Shaping an antibody Fv against the ribonuclease P protein

A lysine on a short loop between a helix and a strand stands out in this site on the ribonuclease P protein component from Bacillota. Both chains of the starting antibody Fv gather around it, where its long hydrocarbon stem offers packing and its charged tip offers polar bonds. The complexes described here are computed models, and every binding outcome is a prediction drawn from them rather than a measurement.

Target sequence: MKKEYRVKKSQEFAEIMNYKKFYTCPSFAIYVKPRKEDHARVGISVGKKMGKAVVRNKIKRQVRMMVQDIYSFEEKFDTIILVRVKYHEENYINNKKLLERLVKKVKI

Starting Fv: VH: QVQLQQSGPRLVRPSQTLSLTCAISGDSDDDGAAKWNWIRQSPSRGLEWLGYTPLEFSELNDYAVSVKSRITVNPDTSRNQFTLQLNSVTPEDTALYYCARFGSDEGGYYWGQGTLVTVSS VL: QSALTQPASVSGSPGQSITISCTGTSSNVGYSDVVSWYQQHPDKAPKVLLYYVNKRASGVSSRFSGSKSGNTASLTISGLQAEDQADYHCSSPSSGEAEVFGGGTKLTVL

Predicted structure:
Amino acid sequence: MKKEYRVKKSQEFAEIMNYKKFYTCPSFAIYVKPRKEDHARVGISVGKKMGKAVVRNKIKRQVRMMVQDIYSFEEKFDTIILVRVKYHEENYINNKKLLERLVKKVKI
Amino acid sequence: QVQLQQSGPRLVRPSQTLSLTCAISGDSDDDGAAKWNWIRQSPSRGLEWLGYTPLEFSELNDYAVSVKSRITVNPDTSRNQFTLQLNSVTPEDTALYYCARFGSDEGGYYWGQGTLVTVSS
Amino acid sequence: QSALTQPASVSGSPGQSITISCTGTSSNVGYSDVVSWYQQHPDKAPKVLLYYVNKRASGVSSRFSGSKSGNTASLTISGLQAEDQADYHCSSPSSGEAEVFGGGTKLTVL
Repeated sequence: MKKEYRVKKSQEFAEIMNYKKFYTCPSFAIYVKPRKEDHARVGISVGKKMGKAVVRNKIKRQVRMMVQDIYSFEEKFDTIILVRVKYHEENYINNKKLLERLVKKVKI
Repeated sequence: QVQLQQSGPRLVRPSQTLSLTCAISGDSDDDGAAKWNWIRQSPSRGLEWLGYTPLEFSELNDYAVSVKSRITVNPDTSRNQFTLQLNSVTPEDTALYYCARFGSDEGGYYWGQGTLVTVSS
Repeated sequence: QSALTQPASVSGSPGQSITISCTGTSSNVGYSDVVSWYQQHPDKAPKVLLYYVNKRASGVSSRFSGSKSGNTASLTISGLQAEDQADYHCSSPSSGEAEVFGGGTKLTVL
């Protein structure tokens, strides 16, 4: 995922999450806000219950791969993805389907 | 159904640290996505949001500008609780303090019982 | 001063309808569709009534309804009952804070 499509700064995570539009499923929560740039941006946070840093970084890379398949980055909103502990209970393909369903629910 | 139970001292002297604990119990489907807040209420200022922690995502804590230099909200996921620490208090920090959950299928805050904290000599 | 403006008090008789206003700015109420309303009885914690402007929380009577136009949100209570006598607070996210609140409205049922 290109750097221009990432939300990186903690301040921007807070801005998007404080807009308080969100959608949840067992493996994920997503927070959305009308986009700031002329393209969509995505930030990813993995919960500390998911494991040590090596495990969390692996999960973050997996979710970035899902995002590259799901997003065109033409979407009208920025997204913060929170990866929940139930992520471990599903394989990659099923988690990607769950994330795609959430993204498709967004109305802005 | 999530329930919030508050504890902590009700009298704090000026310049000291106000510390409160909120215990979380009951059914919660949203253990990593909810925001766990502190909100206070006083006759002069009404309801004021102070800050939150999203527990397992504590790098994403956020605080009100007015208290940002003095506040810490500490998650304790092993005990299913979170704490407020407000440093260097003055009598203007006298208020009824609530912990509150935000997040789930429904928007809005779901509140604990409240703790009246008096700051005086 | 409260970030959102509500009338200090409103009164009505049993069976009537009343409306409580909540006026903010383009930086809060006009900012998003995430306006909430809370009922607070004396010596009790606030309890959520409405969220997302007009969605009722679980167990809340259909007598409570909400709307928003521009920078003003409204709570309407139809068929007033004695137990509706309470304080009512509105809230909204803002561009600078996770939440800002109205000053509250005391509803008296006569």

Numbering runs sequentially along each chain, not by an antibody scheme, and the lysine is target K20. The light chain sits around it, while heavy-chain CDR-H2 lies along target S45 to K49. Each variant is made from, and compared with, the best design so far, called the reference.

The first variant combines heavy-chain F57S with light-chain E99Y. The phenylalanine rests against target S45, V46, G47 and L82, and the glutamate forms a salt bridge with target K20. This variant is a far poorer predicted binder. It cannot be placed reliably on the target, so its contacts are unknown; losing either the ring or the charge could be responsible.

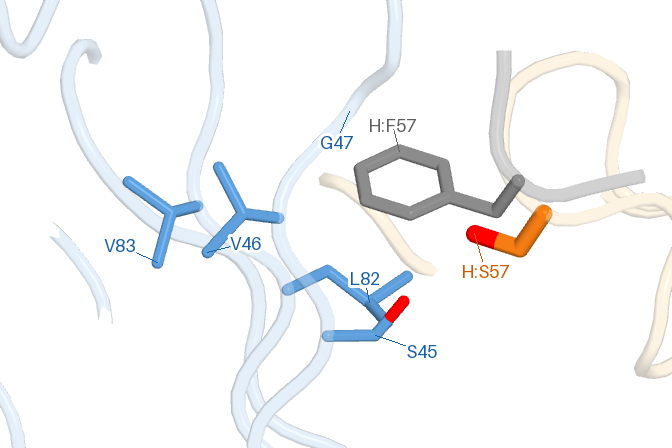
Heavy-chain F57S laid onto the reference pose, with the old side chain gray, the new one orange, and target S45, V46, G47, L82 and V83 blue. Each close-up shows one of several predicted models, with close polar atoms joined by dashes; a bond that most other predictions lack is treated as absent in the text.

Heavy-chain Y52R replaces a tyrosine that hydrogen-bonds to target N18, while heavy-chain F57Y adds a hydroxyl to the ring beside target L82. The pair is predicted to weaken binding greatly, and no dependable pose emerges. The hydroxyl may fit badly, or arginine may be unwelcome on this positively charged target.

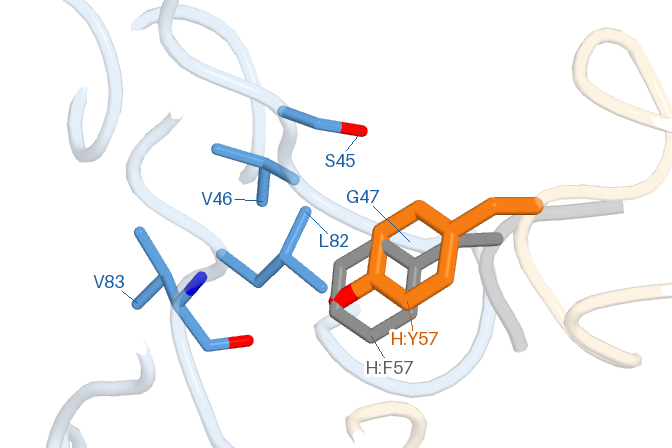
Heavy-chain F57Y with target S45, V46, G47, L82 and V83.

Heavy-chain Y109Q and light-chain Y31D exchange two tyrosines. The former hydrogen-bonds to target K20; the latter lies against target Y19 and bonds to K33. By the score the variant is far inferior, and its placement is uncertain. Smaller polar groups probably cannot reproduce the reach and surface of these rings.

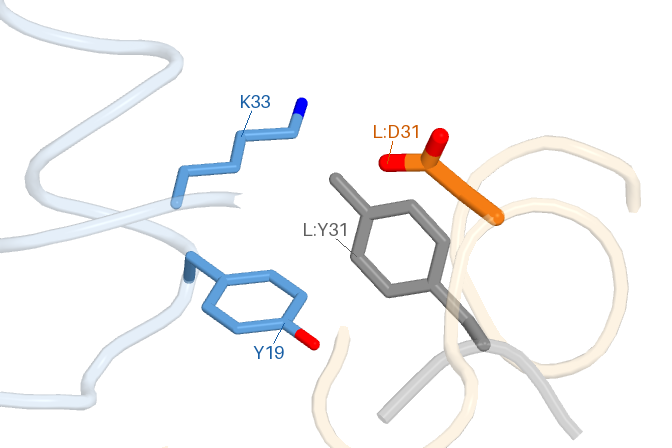
Light-chain Y31D with target Y19 and K33.

Heavy-chain S58W changes a serine hydrogen-bonded to target K48, and light-chain E99M changes the salt-bridge partner of target K20. The result is a much poorer predicted binder with no trustworthy pose. Both variants lacking this glutamate fare badly, which suggests that its charge matters, although the bulky tryptophan could also be at fault.

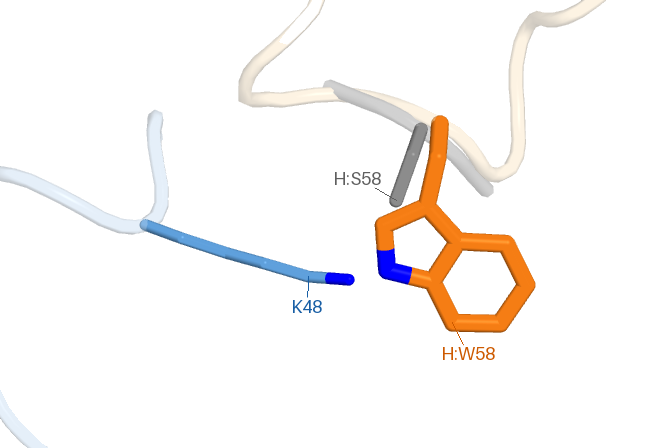
Heavy-chain S58W laid onto the reference pose beside target K48.

Heavy-chain D30E lengthens an aspartate that only grazes target R84, and light-chain V34Y enlarges a valine touching target K20. This variant is a better predicted binder and becomes the reference. The glutamate finds no lasting partner, but the tyrosine spans target K20 and F22. Heavy-chain S104 also meets F22, and light-chain S32 bonds to the backbone of target Y19. The broader packing around the tyrosine seems the likelier source of the gain.

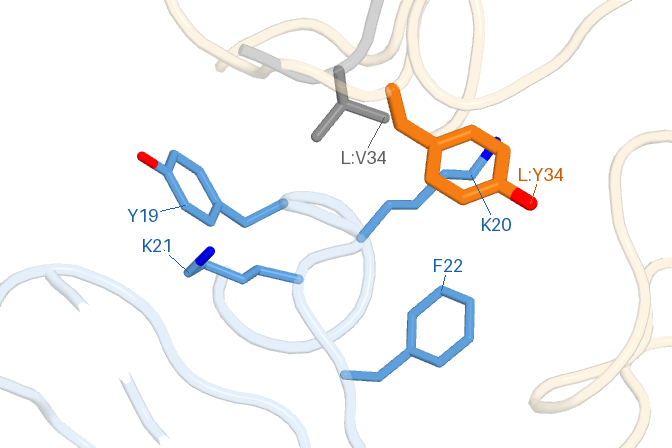
Light-chain V34Y with target Y19, K20, K21 and F22.

Light-chain Y34V takes that ring away from target K20 and F22, while light-chain V53Y alters a position with no stable contact. Binding is predicted to weaken. The valine reaches only K20, the new tyrosine remains unengaged, and heavy-chain F102 and S104 both lose target F22. Since heavy-chain E30 is still present, this supports a role for the ring at light-chain position 34.

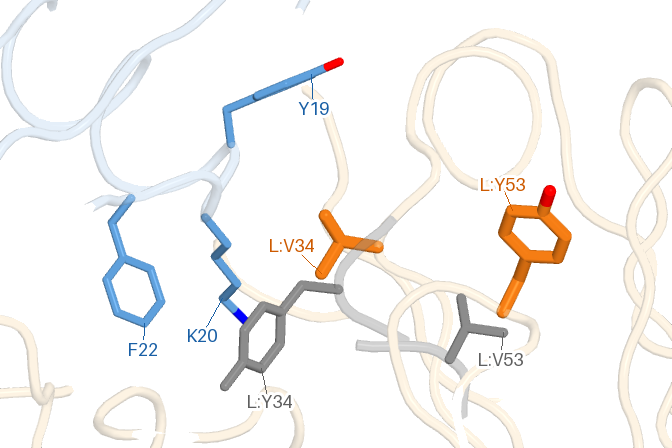
Light-chain Y34V and V53Y with target Y19, K20 and F22.

Heavy-chain A33M and P54L replace an alanine that now just brushes target Y31 and a proline with no consistent contact. The variant is far superior by the score, and both substitutions are carried forward. The methionine settles against target A29, L82 and R84, while the leucine makes no steady contact. Heavy-chain E30 gains a backbone hydrogen bond to target K49, and heavy-chain Y52 packs against target N18. Methionine plausibly fills nonpolar space beyond alanine's reach, though removing proline may also let CDR-H2 adjust.

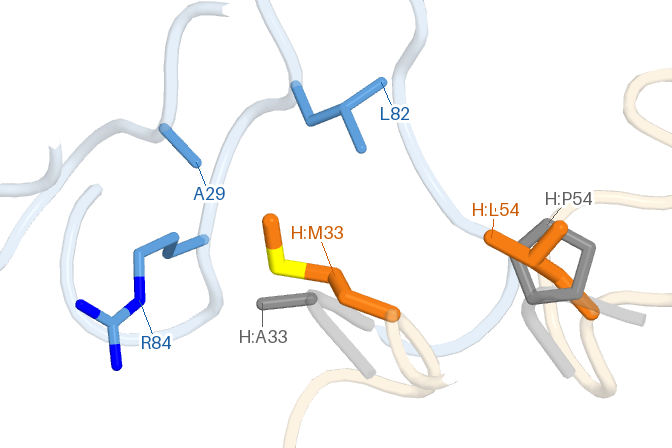
Heavy-chain A33M and P54L with target A29, L82 and R84.

Heavy-chain G32D and S58D put aspartates in place of an unengaged glycine and a serine now only skimming target K48. Predicted binding is essentially unchanged, and the reference stays. Heavy-chain D32 forms a salt bridge with target R84, and D58 with target K48 and R56, but heavy-chain D31 loses its own bridge to R84. Trading partners, together with the cost of stripping water from charges, may cancel the benefit.

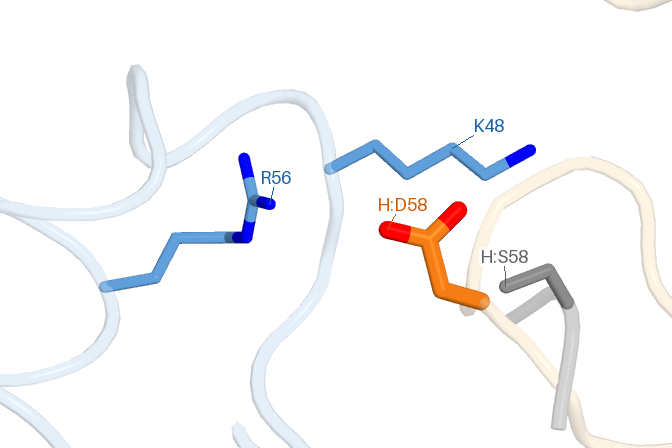
Heavy-chain S58D with target K48 and R56.

Heavy-chain E30Y changes a residue whose backbone bonds to target K49, and light-chain Y34Q changes the ring across target K20 and F22. This is a far poorer predicted binder. The new tyrosine keeps the backbone bond and adds packing against target V85, whereas the glutamine touches K20 alone. Losing F22 is again a likely cost, though several heavy-chain contacts disappear too.

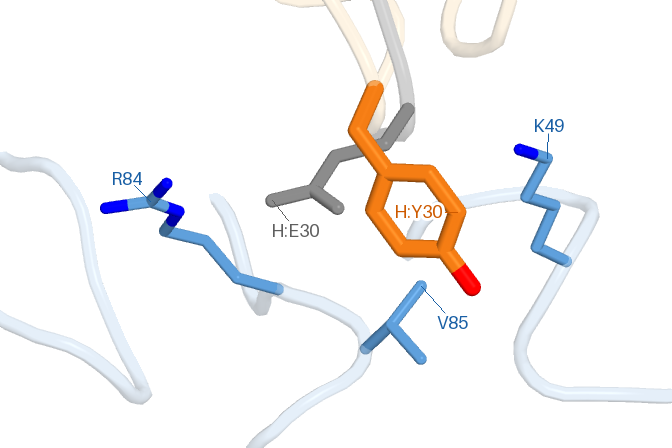
Heavy-chain E30Y with target K49, R84 and V85.

Heavy-chain E56D shortens a residue that pairs backbone to backbone with target K48 and leans on K49. It comes with light-chain Y52R, at a tyrosine lightly touching target K20 and K21. Together they are predicted to weaken binding sharply. The aspartate actually adds contacts along target G47 to K49, but the arginine holds nothing and light-chain S32 lets go of target Y19. A positive charge near two target lysines may unsettle the light chain.

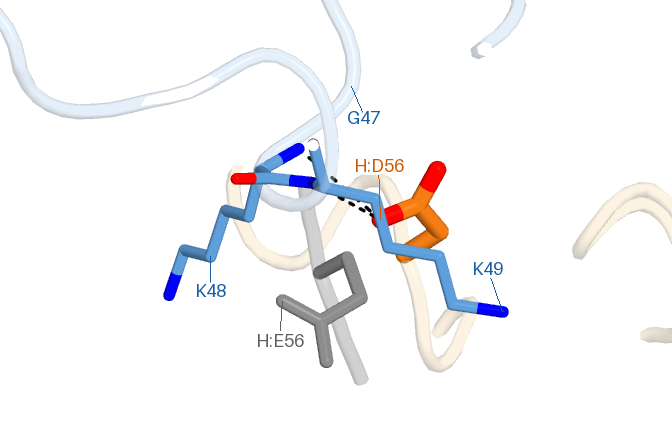
Heavy-chain E56D with target G47, K48 and K49.

Heavy-chain E59N replaces a hydrogen-bond partner of target S45, and light-chain Y34W enlarges the ring on target K20 and F22. The score is about level, so neither is kept. The tryptophan covers both residues, while the asparagine loses S45 and merely grazes target S10. Either aromatic side chain appears to serve at light-chain position 34, although opposing effects could be hidden within the pair.

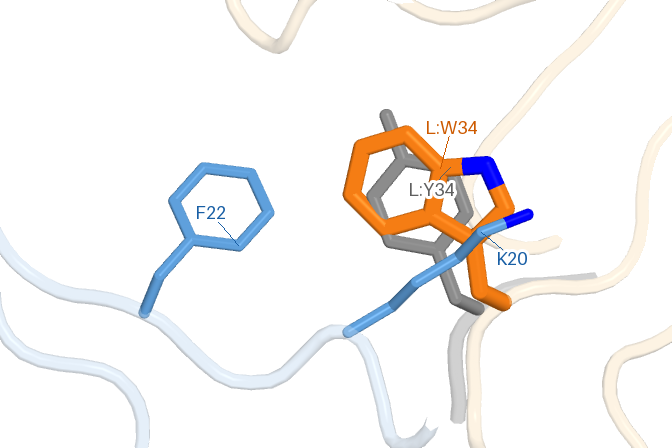
Light-chain Y34W with target K20 and F22.

Heavy-chain L60W alters a leucine lying on target F13 and M17, and light-chain S32F alters a serine that touches target Y19 and bonds to its backbone. The variant is markedly inferior by the score. The tryptophan keeps both contacts and adds target S45, while the phenylalanine retains packing but loses the hydrogen bond. Light-chain Y31 also loses its bond to target K33. The missing bonds, excess bulk, or both may explain the decline.

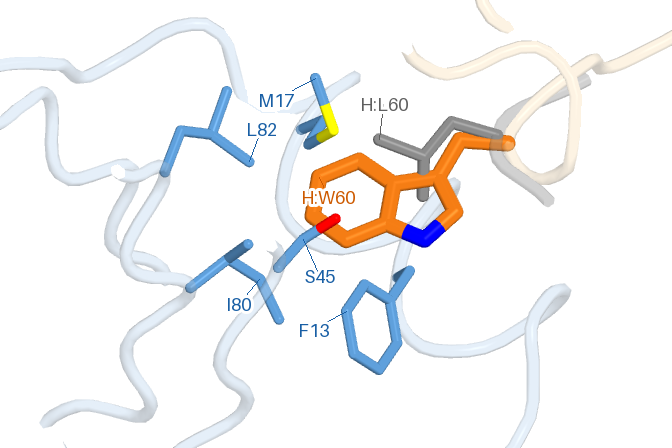
Heavy-chain L60W with target F13, M17, S45, I80 and L82.

Heavy-chain F57T replaces the ring on target S45, V46, G47 and L82, and light-chain Y31I replaces the ring on target Y19 and K33. A much poorer predicted binder results. The threonine scarcely reaches S45 and G47, and the isoleucine holds Y19 but gives up K33. These shorter, branched side chains probably cannot cover the same surfaces.

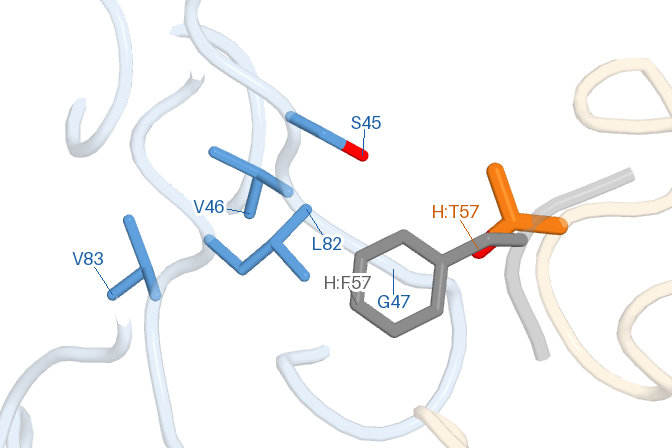
Heavy-chain F57T with target S45, V46, G47, L82 and V83.

Heavy-chain F102Y adds a hydroxyl to a ring on target K20, and light-chain Y34V again replaces the tyrosine on target K20 and F22. The combination is predicted to weaken binding. Both new residues touch K20, but the valine misses F22, and light-chain Y31 and S32 lose hydrogen bonds to target Y19. Valine has now fared worse with two different companions, making it the likelier cause.

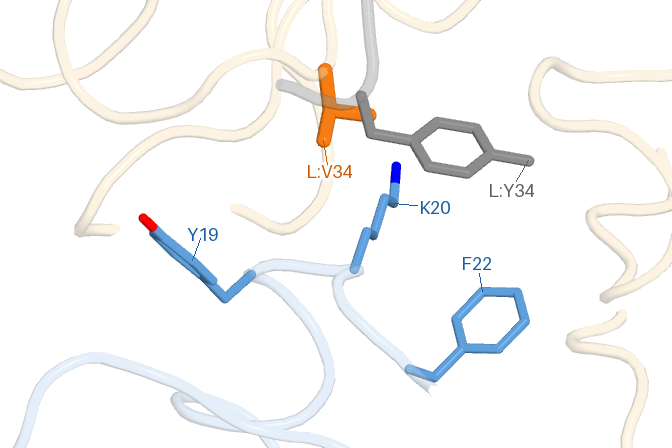
Light-chain Y34V with target Y19, K20 and F22.

Heavy-chain K35F replaces a lysine that lies along target M17 and bonds to its backbone, while heavy-chain L60F replaces the leucine on target F13 and M17. This variant is superior by the score and becomes the reference. Heavy-chain F35 packs against target M17 and Y31, and heavy-chain F60 against target S10, F13, M17 and S45. Two rings around the methionine plausibly suit this largely nonpolar patch, and removing a positive charge may help, but their contributions cannot be separated.

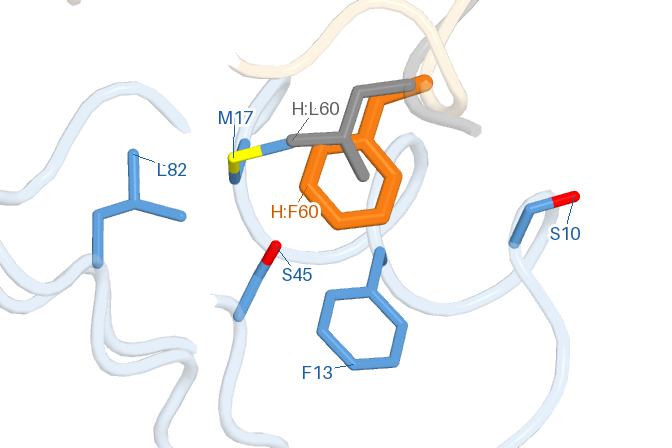
Heavy-chain L60F with target S10, F13, M17, S45 and L82.

Heavy-chain F35T and F57E exchange the ring on target M17 and Y31 and the ring on target S45, V46, G47 and L82. The variant is a poorer predicted binder. The threonine has no persistent contact, and the glutamate only skirts target S45 to K48. Lost packing is the probable reason, which a negative charge near target K48 apparently does not offset.

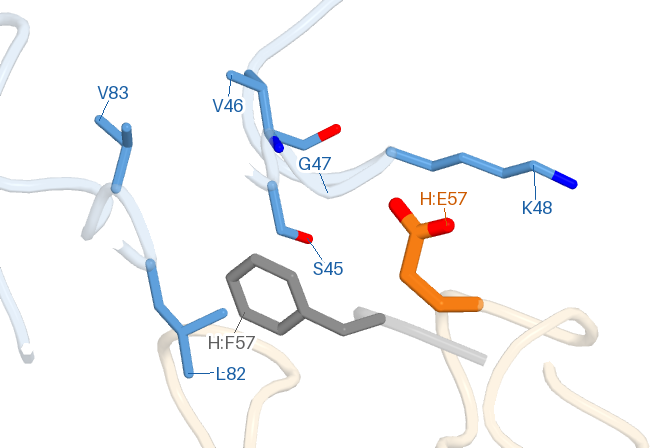
Heavy-chain F57E with target S45, V46, G47, K48, L82 and V83.

The best design overall carries heavy-chain D30E, A33M, K35F, P54L and L60F with light-chain V34Y. It is a far better predicted binder than the starting Fv. Its interface is modelled with confidence, and in this model heavy-chain E30 forms a salt bridge with target R84.

Final Fv: VH: QVQLQQSGPRLVRPSQTLSLTCAISGDSDEDGMAFWNWIRQSPSRGLEWLGYTLLEFSEFNDYAVSVKSRITVNPDTSRNQFTLQLNSVTPEDTALYYCARFGSDEGGYYWGQGTLVTVSS VL: QSALTQPASVSGSPGQSITISCTGTSSNVGYSDYVSWYQQHPDKAPKVLLYYVNKRASGVSSRFSGSKSGNTASLTISGLQAEDQADYHCSSPSSGEAEVFGGGTKLTVL

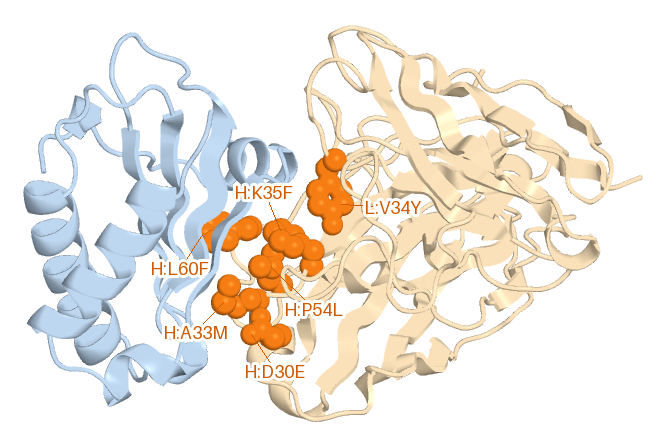
The whole final complex, with the target pale blue, the binder pale orange, and side chains that differ from the start as orange spheres.

Against this target, the predictions favor broad nonpolar packing edged with polar bonds. On the heavy chain, that means methionine at 33 against target A29, L82 and R84, phenylalanines at 35 and 60 around target M17, and phenylalanine at 57 over target S45 to G47 and L82. On the light chain, they favor tyrosine or tryptophan at 34 across target K20 and F22, tyrosine at 31 and serine at 32 beside target Y19, and glutamate at 99 paired with target K20.

The predictions disfavor small or polar replacements for heavy-chain F57, even tyrosine, along with loss of the ring at light-chain 34 and arginine at position 52 of either chain. Extra acidic residues at heavy-chain 32 and 58 bring no evident gain despite their salt bridges. Because the substitutions come in pairs, these preferences are inferences, best supported at heavy-chain 57 and light-chain 34, where several variants agree.